The target is Immunity protein 50 from Flavobacterium terrigena, or possibly one domain of it. Its binding site spans a helical stretch, several strands and the loops around them, and the binder was a 125-residue nanobody.

Target sequence: MLAPKNIGNSFYMIEEILNRYESFSDSLISKICYERSNQNDGKIEVFIRCMNAYNDYQFESIKLVLTDVIEFRLIENNPFSALVVNSALLIKQDDFIIIDFFPDIFNEGLKLNSESDFMIRAKGINYQVLK

Starting nanobody: QVQLQESGGGLVQAGGSLRLSCAASGRIKGIKEIGWFRQAPGKEREFVATIRWRTGITYYTDSVKGRFTISRDNAKNTVYLQMNSLKPDDTAVYYCAARENLYNVEFTESTFDYWGQGTQVTVSS

Modelled complex:
């Protein structure tokens, strides 16, 4: 029977992802896939190794899936910043979600970085554990 | 169900230093961040510094950057605030605060779940 787990096919999983994976702190992105077909909106898959706070902070590999992609920004600056995430911002805004892997830091918190090297705006997010 | 106890406040001359401690006890397993706020008379409680409990990532308000350092000792469940180059404007009651939810990205009184009773810091000119 249906369990609450599949609220994760929508932007309503944001809180679960953030708390389980510690806002992707100390995470490593190994692969990024973008796919768009004639019949569907775009999909981005982010392959990321991150700590699972609900499993004694052991690192695991997941595939983060962004669906119905509205826009994204991916810029290769240099090898030092392209792979490591210190803390990601993941928020709901109107009818879509935004994930920013390189947000700005303000006195009063994290904020979207208009010059982020990696950010995705999409209508849906979910994830899949890869091992 | 989480208790926070501050210590280390007091009176100090401008330019001096103090170190505050915050001991956490109770059901602390779910804590994601612990930090410090301060409140001067007649003013709202304002953010000073916070540290991610597990990873040690730190955030500071601009007015204390370079002068204050937040740190943690996970074995003792304690967070410290080392305050150097103190100014009269740093005079306030300092509160330890903690939260369990990373969805809140803002550092405001309303986004923190647990609070200590406060410790007075007075900086004389």

Numbering is sequential along each chain and follows no antibody scheme. All structures and binding changes here are model predictions, not experimental observations. Each variant was built on the current lead and compared with it, and substitutions always refer to the nanobody.

## Variant 1: positions 57 and 102

I57->V with L102->M gave a large predicted loss. In CDR2, I57 had only grazed target S25 and N86. In CDR3, L102 had packed against target E22 and hydrogen-bonded through its backbone to target N19. The variant could not be placed reliably on the target, and neither substitution could be blamed individually.

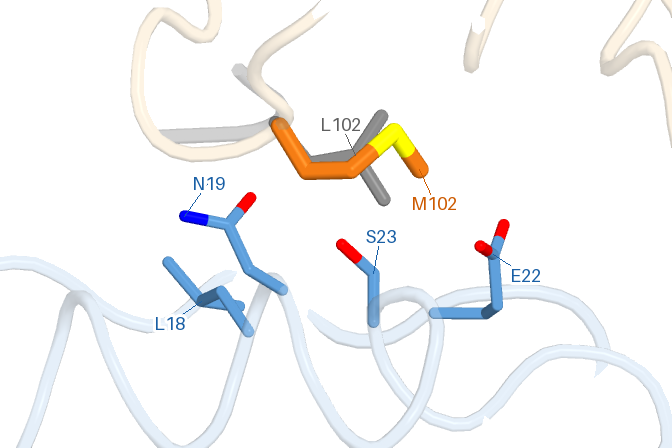
L102->M near target L18, N19, E22 and S23, with the old side chain gray, the new one orange and target residues blue. These views use one predicted model apiece and draw its polar contacts as dashes; only those that persist from model to model count as bonds in the text.

## Variant 2: positions 52 and 102

R52->Y plus L102->N was far less likely to bind, by the model. R52 in CDR2 had hydrogen-bonded to target S25, S87 and the backbone of E22. Tyrosine lacks arginine's charge and multiple donors, while asparagine makes position 102 polar. Either could explain why no dependable complex emerged.

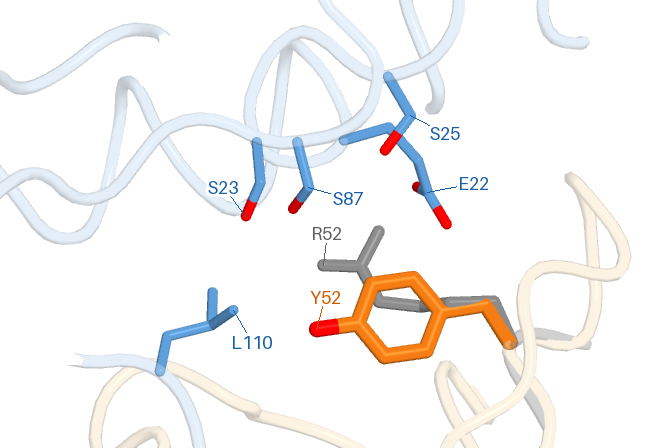
R52->Y near target E22, S25 and S87, overlaid on the earlier design's pose.

## Variant 3: position 102

L102->N alone was expected to reduce affinity sharply, again leaving the binding mode uncertain. It was therefore enough to account for variant 2. Asparagine can still offer a backbone hydrogen bond to target N19, so the likelier cause was losing leucine's nonpolar fit against target E22.

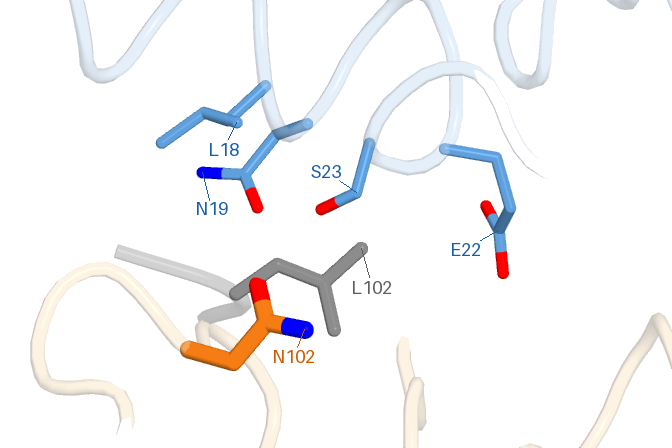
L102->N near target N19 and E22, overlaid on the earlier design's pose.

## Variant 4: positions 52 and 107

Combining R52->S and F107->W was predicted to be strongly deleterious. Serine is probably too short to bridge target E22, S25 and S87 as arginine had. F107 in CDR3 had rested on target E108 and G109, where tryptophan would add bulk. Without a credible pose, this variant could not separate the two effects.

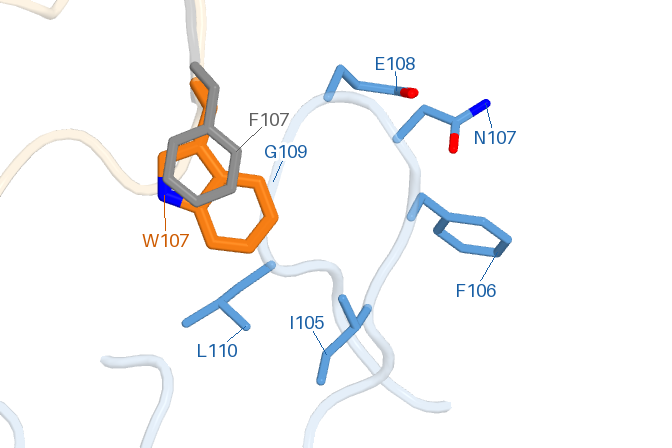
F107->W beside the target segment from I105 to L110.

## Variant 5: position 52

R52->K produced a predicted loss. Lysine kept the hydrogen bond to target S87 but dropped those to S25 and the E22 backbone. Positive charge alone thus seemed insufficient, probably because arginine's broad guanidinium group can reach partners that a single amine cannot.

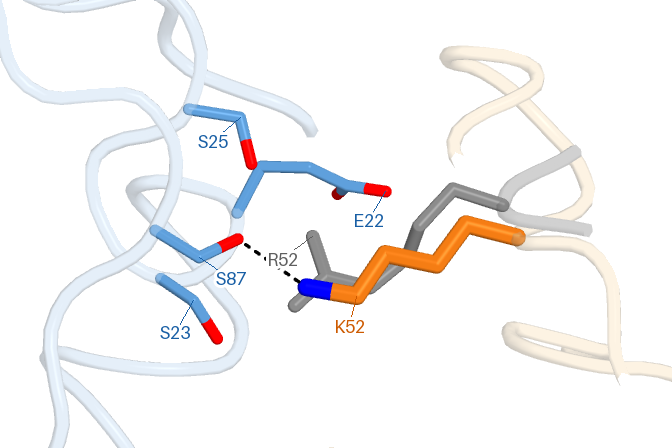
R52->K near target E22, S23, S25 and S87.

## Variant 6: position 107

F107->W alone was expected to enhance affinity and became the current lead. Tryptophan retained the packing on target E108 and G109 and the backbone hydrogen bond with E108, while its larger ring also reached target I105. Nanobody framework residue T61 gained a hydrogen bond to target N107. In hindsight, R52->S was the likely problem in variant 4.

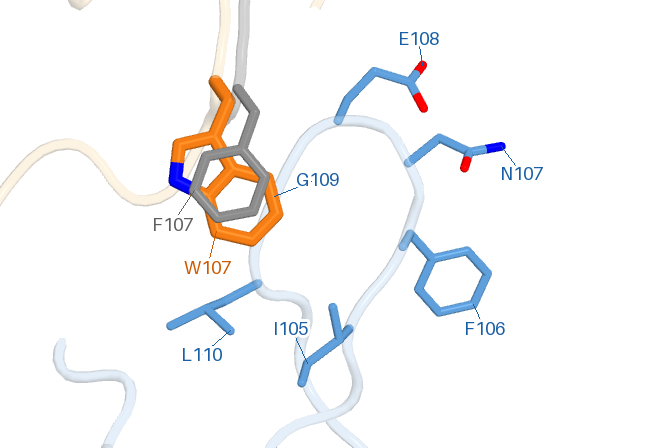
F107->W next to target I105, E108 and G109.

## Variant 7: positions 106 and 107

A large predicted loss followed E106->H with W107->Y, and the model found no convincing arrangement. Nanobody E106 had made only marginal contact with target E108 and G109, whereas W107 had packed on both and on target I105. Tyrosine's smaller ring and polar hydroxyl may have fitted poorly, but histidine could also have been responsible.

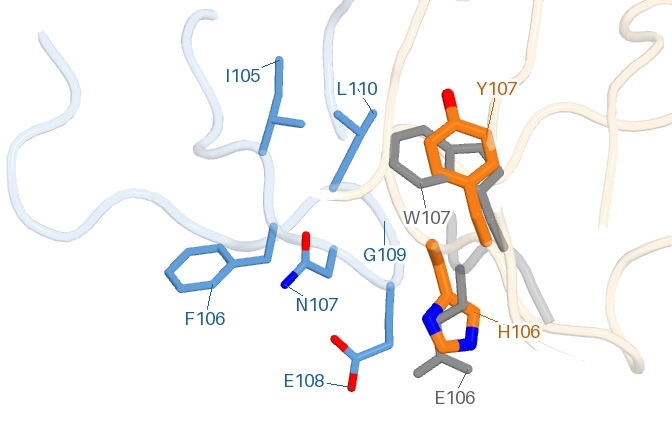
W107->Y and E106->H near target I105, E108 and G109, overlaid on the earlier design's pose.

## Variant 8: positions 102 and 103

L102->R together with Y103->Q made binding much less likely, by the model. In the current lead, Y103 had covered target F11, I14, E15 and L18, a mostly hydrophobic helical patch, and L102 had leaned on target E22. Making both positions polar plausibly spoiled that packing, though no trustworthy structure was available to show it.

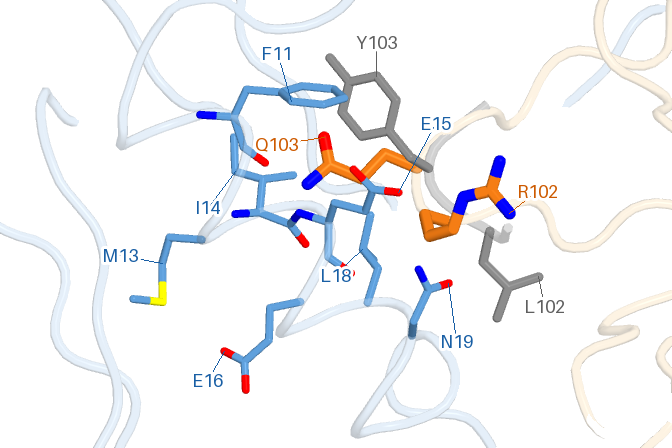
Y103->Q and L102->R near target F11, I14, E15, L18 and N19, overlaid on the earlier design's pose.

## Variant 9: positions 103 and 106

Y103->L with E106->Q yielded a predicted gain, and both were carried forward. The contacts did not explain it: leucine packed only on target F11 and E15, and glutamine skimmed target E108 and G109 just as glutamate had. Removing a negative charge near target E108 may have eased repulsion, but that substitution was not tested alone.

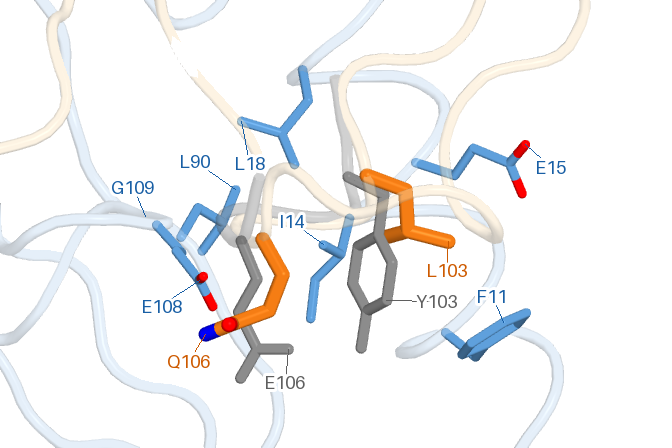
Y103->L and E106->Q with target F11, I14, E15, E108 and G109.

## Variant 10: positions 101 and 103

N101->S and L103->I were predicted to be beneficial together, and the pair entered the current lead. Serine preserved asparagine's hydrogen bonds to target E15 and N19, although it no longer packed on E15. Isoleucine kept contact with target F11 and E15 and regained I14. A compact polar residue beside a hydrophobic one appeared to suit this helix.

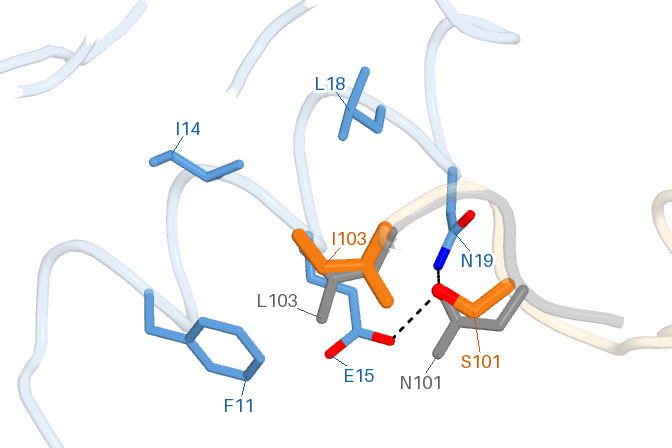
L103->I and N101->S against target F11, I14, E15 and N19.

## Variant 11: positions 102 and 105

L102->D plus V105->A was expected to weaken binding greatly, and the complex could not be modelled with confidence. Aspartate would put a negative charge where leucine had touched acidic target E22. Nanobody V105 had packed on target L89 and paired its backbone with target L110, and alanine offers less hydrophobic surface. Either or both could have mattered.

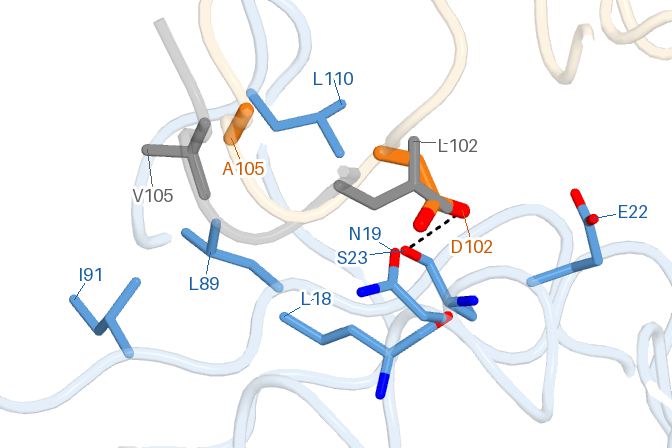
L102->D and V105->A near target N19, E22, L89 and L110.

## Variant 12: positions 59 and 101

The model rated Y59->S with S101->G far less likely to bind and settled on no reliable pose. Serine removed the CDR2 ring that had packed on target I105 and L110. Glycine removed the hydroxyl available to target E15 and N19 and may have loosened CDR3. Their separate effects remained unknown.

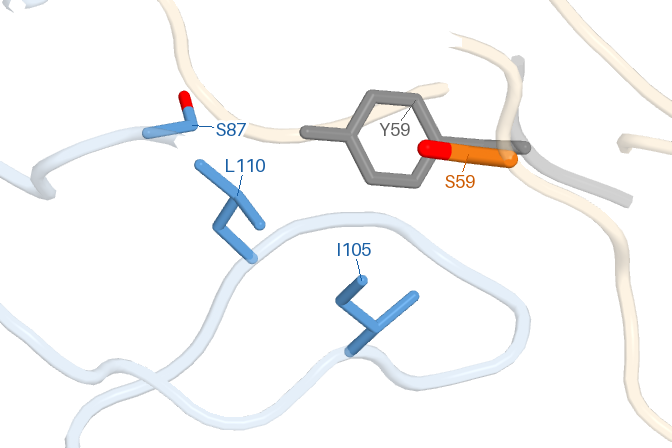
Y59->S near target S87, I105 and L110.

## Variant 13: position 105

V105->Y was predicted to be neutral and was not kept. Tyrosine maintained the packing on target L89 and the backbone pairing with L110. It added packing on target L90, I91 and L110, plus a hydrogen bond to the L90 backbone. There was apparently room for a ring, but more contacts brought no clear predicted benefit.

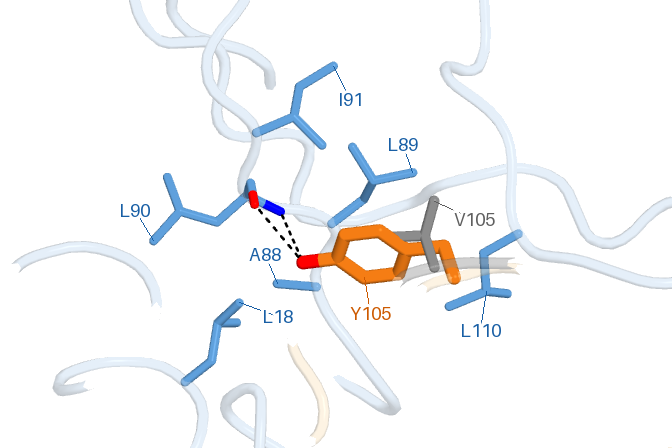
V105->Y among target L89, L90, I91 and L110.

## Variant 14: position 103

I103->Y left predicted affinity about the same, so isoleucine stayed. Both side chains packed on target F11, I14 and E15, suggesting that this patch accepts aliphatic or aromatic cover. Since tyrosine was the original residue, the predicted gains in variants 9 and 10 may have owed more to Q106 and S101.

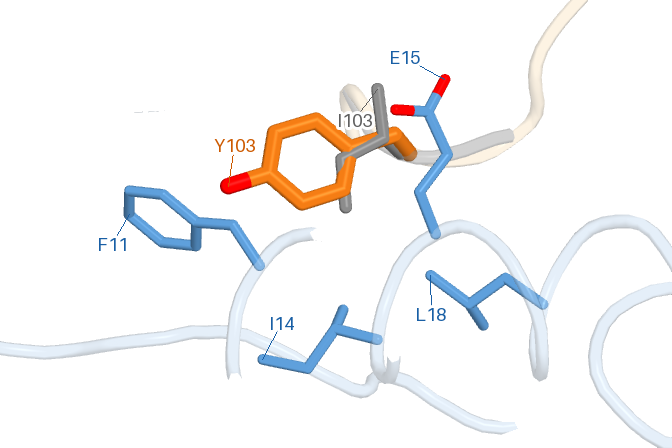
I103->Y against target F11, I14, E15 and L18.

## Variant 15: position 55

With T55->I came a predicted gain and a new lead. Threonine had packed only on target M51, while isoleucine also reached target E22 and Y57, probably helped by its larger nonpolar surface. Nearby, nanobody R52 gained packing on target E22, and nanobody Y59 traded its contact with target L110 for a hydrogen bond to S87.

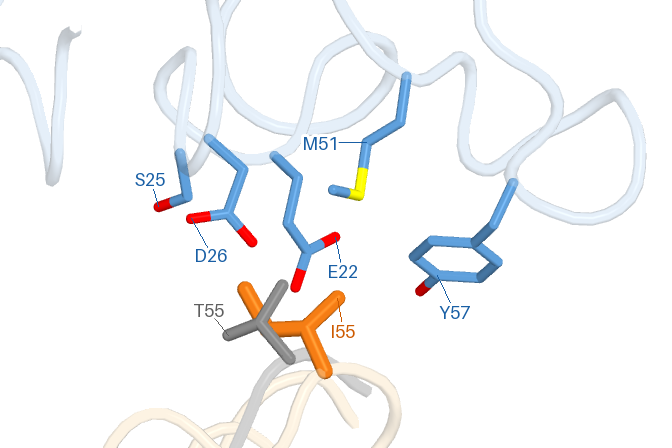
T55->I near target E22, M51 and Y57.

## Variant 16: position 59

Y59->H made little predicted difference and was not adopted. Histidine still packed on target I105 but lost the hydrogen bond to target S87. That bond therefore looked dispensable, with ring packing perhaps the more useful contribution.

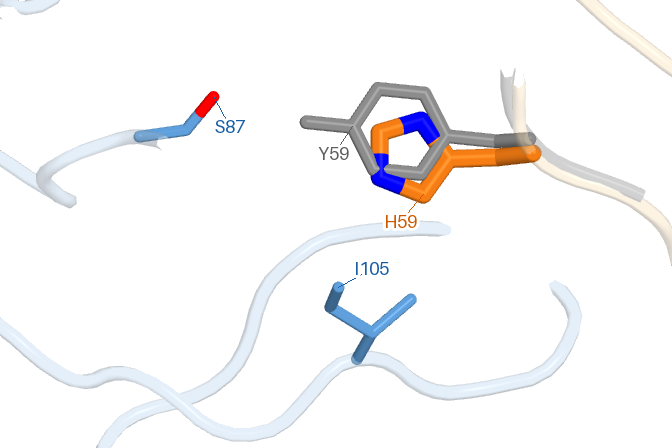
Y59->H beside target S87 and I105.

## The resulting design

The best design was variant 15, carrying T55->I, N101->S, Y103->I, E106->Q and F107->W. By the model, it was far more likely to bind than the starting nanobody, and its interface was confidently predicted. In that structure, nanobody R52 also formed a salt bridge with target E22, and Q106 hydrogen-bonded to the backbone of target L110.

Final nanobody: QVQLQESGGGLVQAGGSLRLSCAASGRIKGIKEIGWFRQAPGKEREFVATIRWRIGITYYTDSVKGRFTISRDNAKNTVYLQMNSLKPDDTAVYYCAARESLINVQWTESTFDYWGQGTQVTVSS

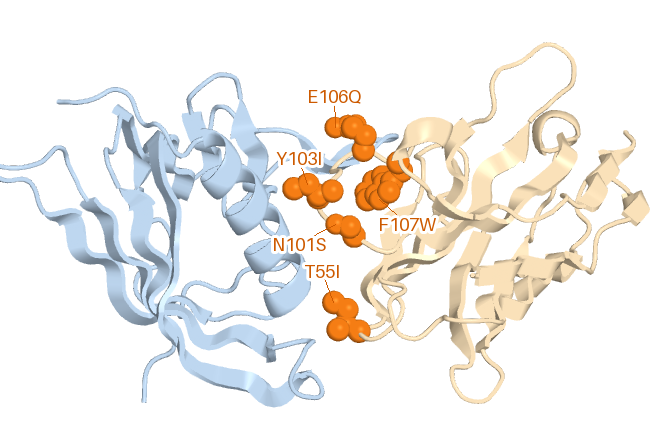
The whole final complex, with the target pale blue, the nanobody pale orange and side chains that differ from the start as orange spheres.

## What the predictions favor

Around target E22, the predictions favor arginine at nanobody position 52, leucine at 102 and isoleucine at 55, which also covers target M51 and Y57. Along the helix, they favor a small hydrogen-bonding residue at 101 for target E15 and N19, and isoleucine or tyrosine at 103 for target F11 and I14.

Against the target's I105 to L110 segment, they favor tryptophan at nanobody 107, a ring at 59 and, tentatively, glutamine at 106. Valine or tyrosine serves at 105, packing on target L89 and pairing its backbone with target L110. Nanobody K32, R54, T61 and D62 also made contacts but were never varied.

Above all, avoid replacing R52 or L102: every variant that did so was a predicted loss, including the single substitutions R52->K and L102->N. Glutamine at 103, alanine at 105, serine at 59, glycine at 101, histidine at 106 and tyrosine at 107 also deserve caution, although each appeared only in a pair with a large predicted loss.